The target, a bacterial GrpB family protein: MQDKRLQEMTLEELWELFPVVLTPHNPQWSYWAKEEMQLLSSLLAGYNPAINHIGSTAIPNIQSKPIVDILVEVSPDIKLQPIKNILEANGYIGMAQSGNRLSLNKGYTSKGYADKVFHIHIRRFDDNDEILFRDYLIGHPDAAKEYEILKLSLLPKYRHNRDGYTDAKTEFVNRMIKAAKRAFYQVRPSSH

The starting binder, a helical minibinder of 86 residues: SIEDLTEKQAKTLVRALDDYKRMLKIRAKIAKEGKEEIKERIREVDELQREYMKVYLRKKGVEGEPSEEEYQEVKDELEDFEALNR

This is the structural model for those sequences.
């Protein structure tokens, strides 16, 4: 990889860097998330963040990647760069940034993955559909099982159609977010 | 030619280069030696990714040179992909 010119890498070579692995649900993930959320709350106390455990590790009884996703929401009036600086001084690695979003990772070491791996998503308030998705699947175990079945059914195709895998998951997630929004805004849920 | 890529193929390359760039950032953080070489490689990957982003945006119907805001929207789309794939 390092010996090859970047523009000469094939799509297959690039994809082999990042295999998709799903594991059974680990009940410890919620404890790891809570611990990390407490740390983030302390580090970012001056920014008054809303912090949530999101993603498949926040949904009981379904398989997921063993990576704990945490959503941190801050006011649109706050600059993200000071937040990035604080987190990078405290063991996080900045991964991507735009004007409204910042992502960081923790648990990547010279010896490989640490025991606990975190992906942190810094967002503006209300850029948080992942919370609706989480809550909908927690409240609808059949939908959560459908999501797990979908992910598992797509794994045999991973090597040959990574975009198809992503697109099918995204479509499902968007349907569930729409369903969650309809249920949230209705006076009588029995109309579903 | 990169101009012959479909929208879907360009999107795949943008995603793959983003994953590679993320791995290089991790390596730059933990490396004892060669950090500056890794940082230069990150810049090269970023430039290449930007070229594929341009192709992707063109296939989606953006005419001319994409605005910085349009590049940032692609970057936000990549973050949605990562968050939803957990």
């Amino acid at each position: 990889m390092q010996d090859k010119r970047l523009q000469e890498m094939t799509l297959e070579e690039l994809w082999e860097l990042f295999p998709v692995v799903l594991t059974p649900h680990n009940p410890q993930w919620s404890y790891w998330a809570k611990e990390e959320m407490q740390l983030l709350s302390s580090l970012l106390a001056g920014y008054n963040p809303a912090i949530n455990h999101i993603g498949s590790t926040a949904i009981p009884n379904i398989q997921s990647k063993p990576i704990v996703d945490i959503l941190v929401e801050v006011s649109p009036d706050i600059k993200l760069q000071p937040i990035k600086n604080i987190l990078e001084a405290n063991g996080y690695i900045g991964m991507a940034q735009s004007g409204n979003r910042l992502s960081l990772n923790k648990g990547y070491t010279s010896k490989g993955y640490a025991d606990k791996v975190f992906h942190i998503h810094i967002r503006r308030f209300d850029d948080n559909d992942e919370i609706l998705f989480r809550d909908y699947l927690i409240g609808h175990p059949d939908a959560a099982k459908e999501y797990e079945i979908l992910k598992l059914s797509l794994l045999p195709k991973y090597r040959h159609n990574r975009d198809g895998y992503t697109d099918a998951k995204t479509e499902f997630v968007n349907r569930m977010i729409k369903a969650a929004k309809r249920a949230f805004y209705q006076v009588r849920p029995s109309s579903h | 030619s990169i101009e012959d890529l479909t929208e879907k193929q360009a999107k795949t390359l943008v995603r793959a280069l983003d994953d590679y760039k993320r791995m290089l950032k991790i390596r730059a953080k933990i490396a004892k030696e060669g950090k500056e070489e890794i940082k230069e490689r990150i810049r090269e990957v970023d430039e290449l990714q930007r070229e594929y982003m341009k192709v992707y945006l063109r296939k989606k119907g953006v005419e001319g040179e994409p605005s910085e805001e349009e590049y940032q929207e692609v970057k936000d789309e990549l973050e949605d992909f990562e968050a939803l794939n957990r």

The site on the target spans strands bearing Asp69, Ile93, Met95 and His121, loops bearing Ser98, Arg101 and Tyr108, and helical stretches around Leu14 and from Arg162 to Val173. The binder meets it mainly with its first and third helices. Every structure and binding effect described here is computed, not measured.

Each step replaces one or two binder residues and is compared with the baseline, the best design up to that point.

## Step 1: Ile30

Is alanine in place of Ile30 expected to enhance or reduce affinity?

It is expected to reduce it sharply. Ile30, on the binder's first helix, rests against the target's loop residues Thr109 and Ser110. With alanine, the binder cannot be placed reliably, perhaps because a methyl group is too short to reach that loop. Ile30 stays.

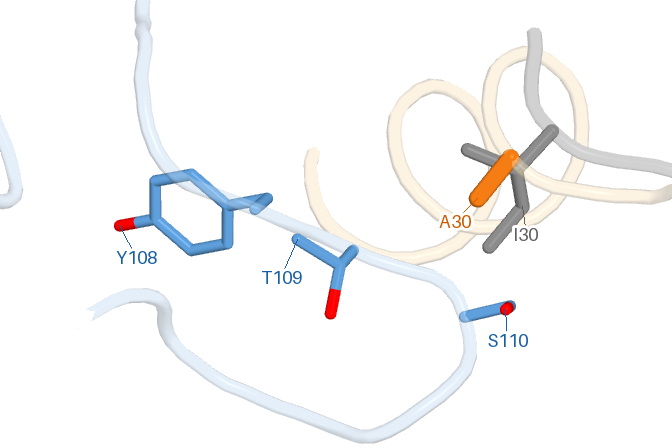
Alanine (orange) in place of Ile30 (gray), with target Tyr108, Thr109 and Ser110 (blue). Each close-up shows one of several predicted models, with close polar atoms joined by dashes; the description keeps to bonds found in a majority of the models.

## Step 2: Tyr20

Does valine in place of Tyr20 affect predicted binding?

It seems to: modelled binding weakens. The tyrosine, also on the first helix, lies against target Leu6. The variant's position on the target is uncertain, but valine is shorter and less suited to a helix, and either could matter. The baseline keeps Tyr20.

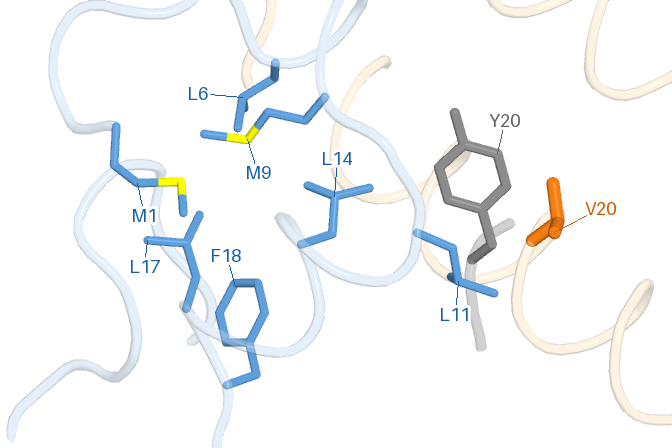
Valine in place of Tyr20, with target Leu6, Met9, Leu11 and Leu14.

## Step 3: Ile26

Is glutamine in place of Ile26 tolerated without loss of predicted affinity?

No, much of the predicted affinity is lost. Ile26 extends from the first helix to target Met95 and Tyr108. No dependable bound structure emerges with glutamine, whose polar amide probably suits these largely nonpolar neighbors poorly. Isoleucine remains.

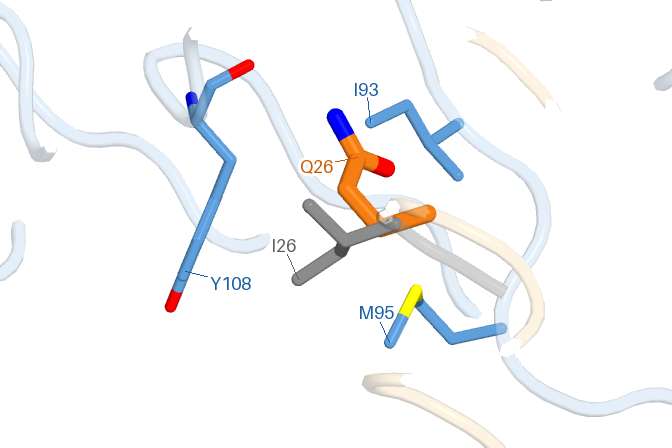
Glutamine in place of Ile26, laid onto the baseline's pose, with target Ile93, Met95 and Tyr108.

## Step 4: Asp19 and Arg41

In which direction do proline in place of Asp19 and glutamate in place of Arg41 push computed binding?

They push it steeply downward. Binder Asp19 forms a salt bridge with target Arg162, while Arg41, on the binder's second helix, only grazes target Leu6. The variant's contacts cannot be trusted. Proline removes the bridging charge and probably distorts the first helix, although the two replacements cannot be judged separately. Neither is kept.

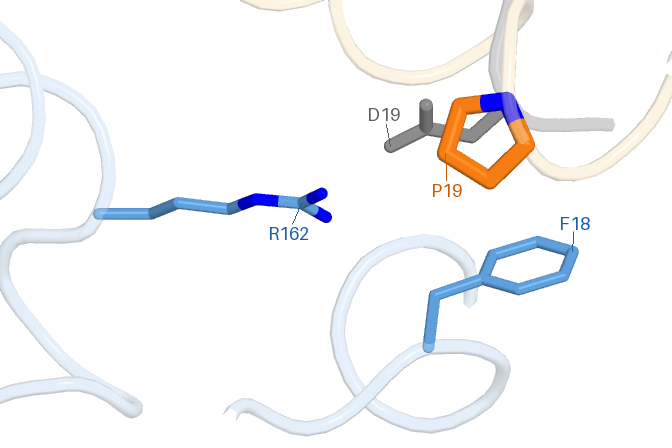
Proline in place of Asp19, with target Phe18 and Arg162.

## Step 5: Ala83

True or false: relative to the baseline, leucine in place of Ala83 is predicted to favor binding.

True, and by a wide margin. Ala83, on the binder's third helix, scarcely reaches target His121, Arg123 and Glu130. Leucine settles against target Asp69, His121 and Glu130. Even polar residues offer ring faces and methylene groups for packing, so the larger side chain probably fills space that alanine leaves empty. Leu83 joins the baseline.

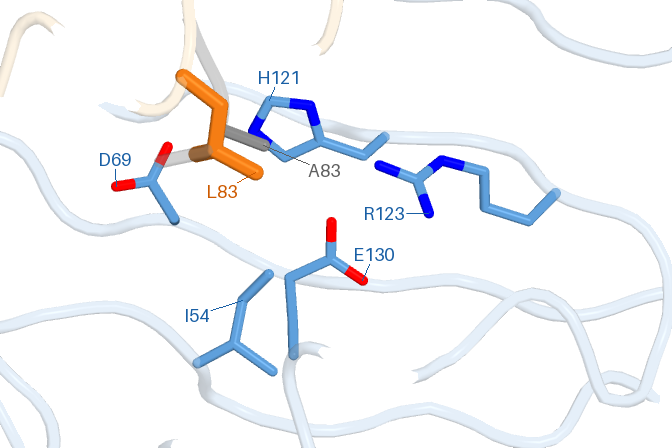
Leucine in place of Ala83, with target Asp69, His121, Arg123 and Glu130.

## Step 6: Phe81

Is alanine in place of Phe81 expected to raise or lower affinity?

It is expected to lower it greatly. The ring of this third-helix residue lies on target Arg162 and Thr166, whereas alanine just brushes Thr166. A new salt bridge between binder Lys11 and target Asp167 apparently cannot make up for the lost packing. Phe81 is retained.

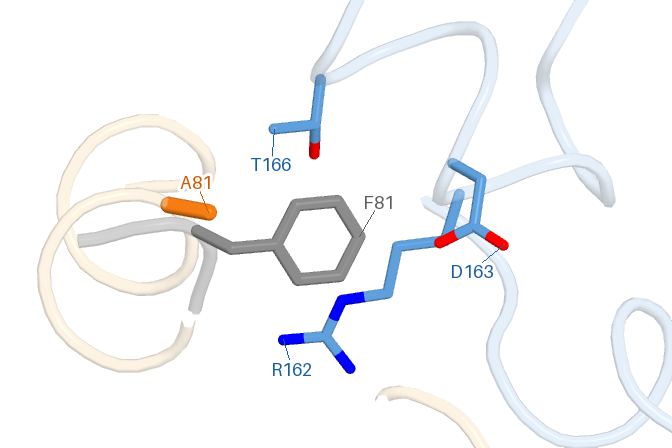
Alanine in place of Phe81, with target Arg162, Asp163 and Thr166.

## Step 7: Arg15

Does asparagine in place of Arg15 alter binding in the model?

It appears to: predicted binding weakens. From the first helix, arginine presses against target Asp163 and forms a salt bridge with it. The shorter, neutral asparagine offers only a hydrogen bond, which suggests that charge and reach matter here. Binder Met23 also loses contact with target Leu14, and binder Ile26 with target Phe18. Arg15 stays.

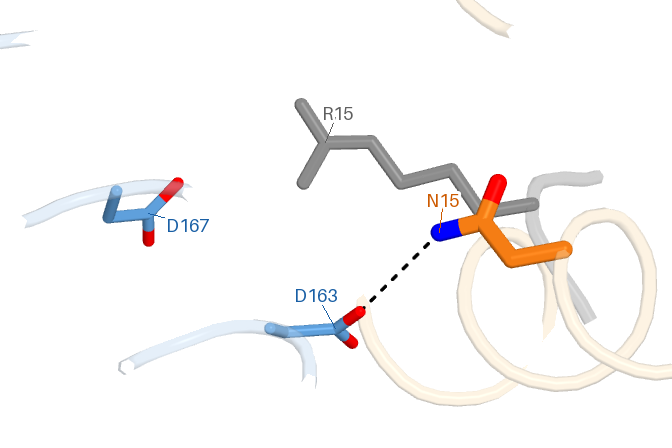
Asparagine in place of Arg15, with target Asp163 and Asp167.

## Step 8: Met23

Is lysine in place of Met23 tolerated at no cost to computed affinity?

No, the computed cost is large. Met23, on the first helix, nestles among target Leu11, Leu14, Trp15 and Phe18. Lysine keeps only Leu14 and Trp15, and its charge is probably unwelcome in so hydrophobic a patch. Binder Arg15 also loses its salt bridge to target Asp163, and binder Ile26 its contact with target Phe18. Methionine remains.

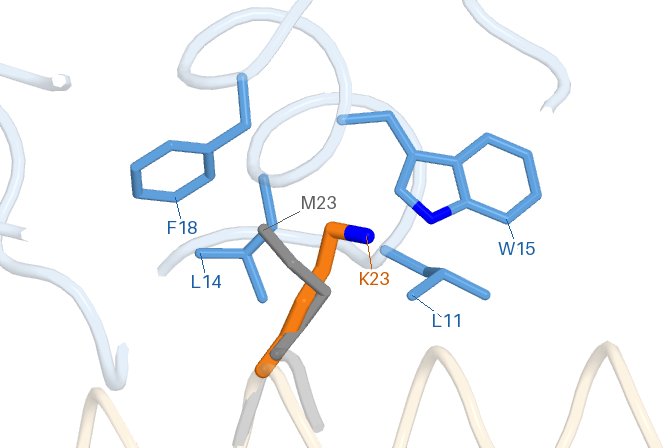
Lysine in place of Met23, with target Leu11, Leu14, Trp15 and Phe18.

## Step 9: Lys25 and Ile38

Which way do glutamate in place of Lys25 and leucine in place of Ile38 move predicted binding?

They move it far downward. Binder Lys25 lies along target Met95 and hydrogen-bonds to its backbone, while Ile38, on the second helix, touches target Leu6. The variant finds no convincing bound arrangement. Glutamate reverses the charge and cannot donate that hydrogen bond, but leucine's different shape may also contribute. Both are set aside.

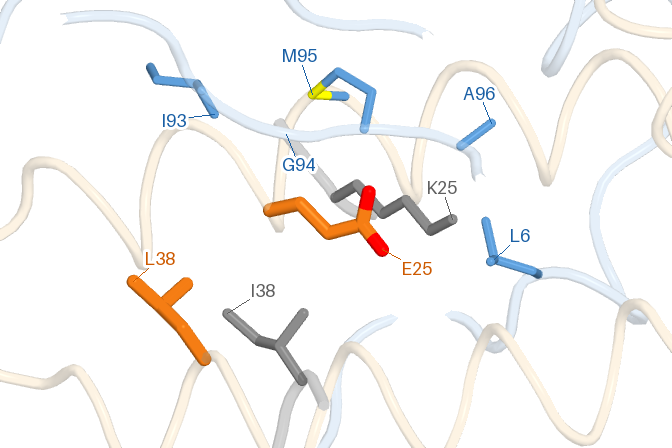
Glutamate in place of Lys25 and leucine in place of Ile38, with target Leu6, Ile93 and Met95.

## Step 10: Arg86

True or false: lysine in place of Arg86 is expected to strengthen binding over the baseline.

False; predicted binding is about the same. At the binder's C-terminus, both side chains contact target Lys65, Ile67 and His119, but lysine gives up a salt bridge to target Asp69 and a hydrogen bond to His119. Elsewhere, binder Lys11 and Arg15 gain salt bridges to target Asp167, and binder Ile26 parts from target Phe18. These shifts may offset one another. Arg86 stays.

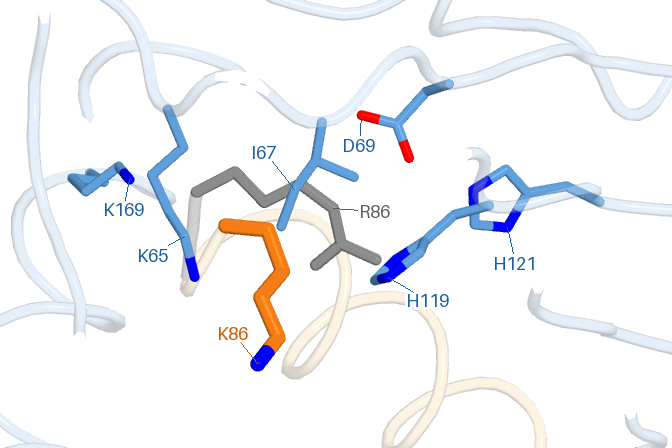
Lysine in place of Arg86, with target Lys65, Ile67, Asp69 and His119.

## Step 11: Gln72

Is aspartate in place of Gln72 expected to enhance or reduce affinity?

It is expected to enhance it. At this third-helix position, both residues rest on target Ser98 and hydrogen-bond to the backbone of target Gly99, so the contacts do not explain the gain. Possibly the shorter side chain gives up less freedom in making the same bond. Asp72 is carried forward.

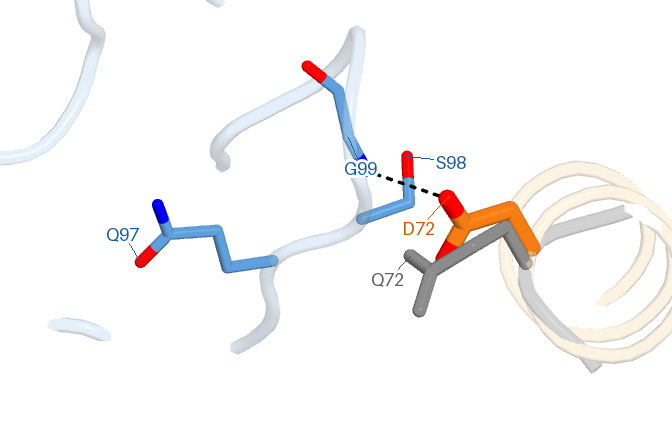
Aspartate in place of Gln72, with target Gln97, Ser98 and Gly99.

## Step 12: Lys29

Does tyrosine in place of Lys29 make a difference to predicted binding?

It seems to: modelled binding improves. Both side chains reach from the first helix to target Ile93. The partner is unchanged, but a broad aromatic ring may cover this hydrophobic strand residue better than a flexible, charged chain does. Tyr29 enters the baseline.

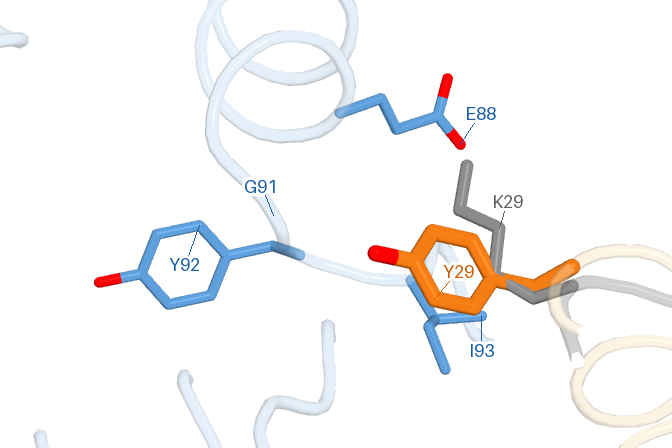
Tyrosine in place of Lys29, with target Gly91, Tyr92 and Ile93.

## Step 13: Arg86

Is asparagine in place of Arg86 tolerated without loss of predicted affinity?

Yes, predicted affinity is essentially unchanged. In the current baseline, arginine simply leans on target Lys65, Ile67 and His119. Asparagine instead hydrogen-bonds to target Asp69 and His119, apparently an even trade of packing for polar contacts. The baseline keeps arginine.

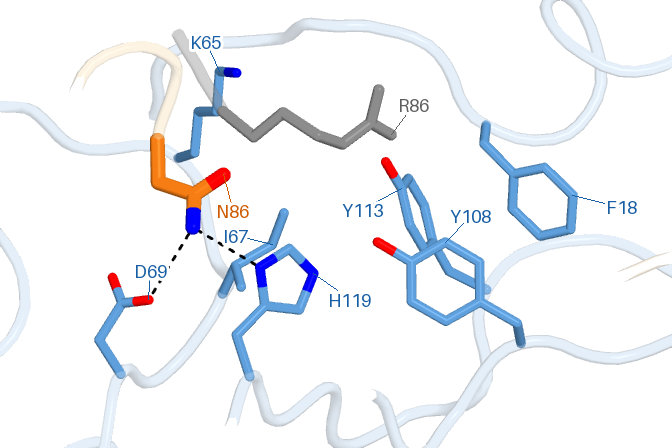
Asparagine in place of Arg86, with target Lys65, Ile67, Asp69 and His119.

## Step 14: Arg27 and Glu79

In which direction do leucine in place of Arg27 and glutamine in place of Glu79 push computed binding?

They push it upward. On the first helix, leucine keeps arginine's contact with target Leu14 but drops its hydrogen bond to the backbone of target Met9. On the third, glutamine gives up salt bridges to target Arg101 and Arg123 and a hydrogen bond to target His121. It still lies against Arg101 and now touches target Ala96 too.

Binder Asp19 and Ile26 also gain contacts with target Trp15, while binder Arg86 stops packing against target Lys65. Better packing may outweigh the lost polar bonds, but neither replacement can be credited alone. Both are kept.

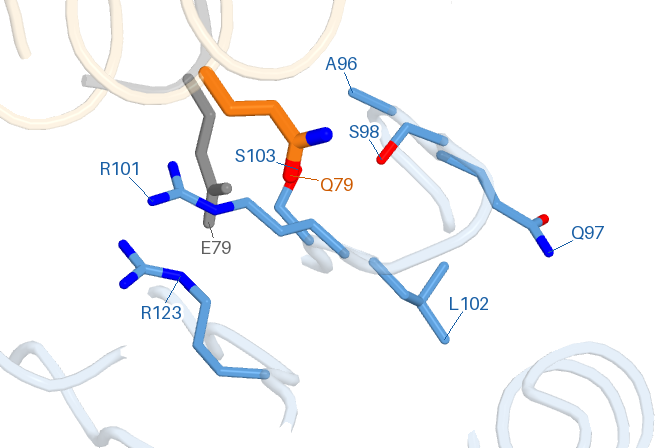
Glutamine in place of Glu79, with target Ala96, Arg101 and Arg123.

## Step 15: Ile30 and Asp80

True or false: leucine in place of Ile30, together with tryptophan in place of Asp80, is predicted to favor binding.

False; predicted binding hardly changes. Leucine holds on to target Thr109 but not Ser110. Tryptophan forfeits aspartate's salt bridge to target Arg101, removes a negative charge close to target Glu130, and spreads over target Glu130, Thr170 and Val173. Binder Arg86 gains a hydrogen bond to target Tyr158. Gains and losses may cancel, and neither replacement is adopted.

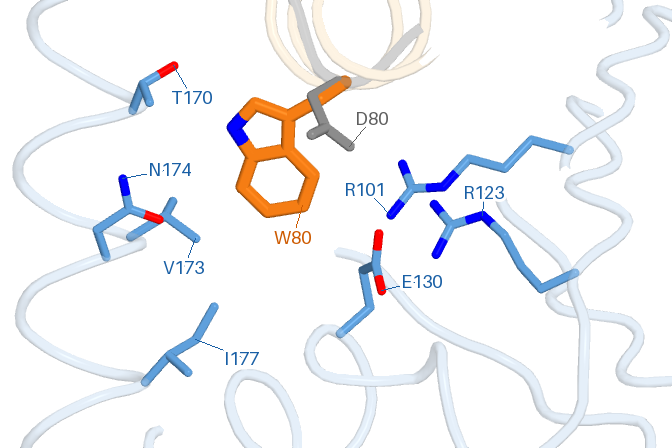
Tryptophan in place of Asp80, with target Arg101, Glu130, Thr170 and Val173.

## Step 16: Leu84

Is methionine in place of Leu84 expected to raise or lower affinity?

It is expected to do neither. Near the end of the third helix, leucine sits against target Lys169, Thr170 and Val173. Methionine packs against only Val173 but preserves the backbone hydrogen bond to Lys169, which may be enough. Leu84 stays.

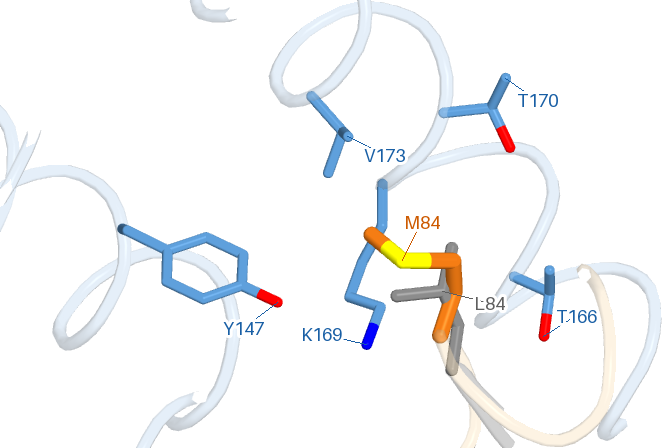
Methionine in place of Leu84, with target Lys169, Thr170 and Val173.

## What the predictions favor

The best design overall carries Leu27, Tyr29, Asp72, Gln79 and Leu83. It is predicted to bind far better than the starting binder, and its interface is modelled with confidence.

Its sequence: SIEDLTEKQAKTLVRALDDYKRMLKILAYIAKEGKEEIKERIREVDELQREYMKVYLRKKGVEGEPSEEEYDEVKDELQDFELLNR

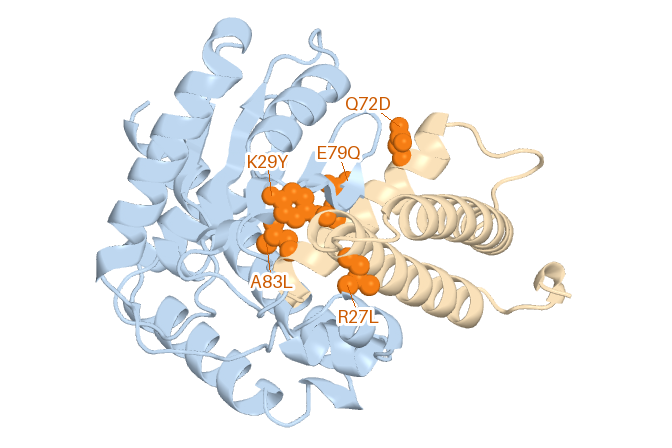
The whole final complex, with the target pale blue, the binder pale orange and the side chains that differ from the start as orange spheres.

On the binder's first helix, the predictions favor a sizeable nonpolar face: Met23 in the target's patch of Leu11, Leu14, Trp15 and Phe18, Ile26 against target Met95 and Tyr108, Ile30 against the target's Thr109 loop, and tyrosines at positions 20 and 29. They also favor a long, positive side chain at position 15, facing target Asp163.

On the third helix, they favor Phe81 against target Thr166, leucine at position 83 beside target His121 and Glu130, and aspartate at position 72 by the target's Ser98 loop. Binder Leu27 and Gln79 are supported only as a pair, while positions 84 and 86 accept the alternatives tried.

The predictions argue against shrinking binder positions 20, 30 or 81, removing the charge at 15, or putting charged or polar groups at 23 or 26. Proline at 19 and glutamate at 25 also look best avoided, though each is seen only alongside another replacement.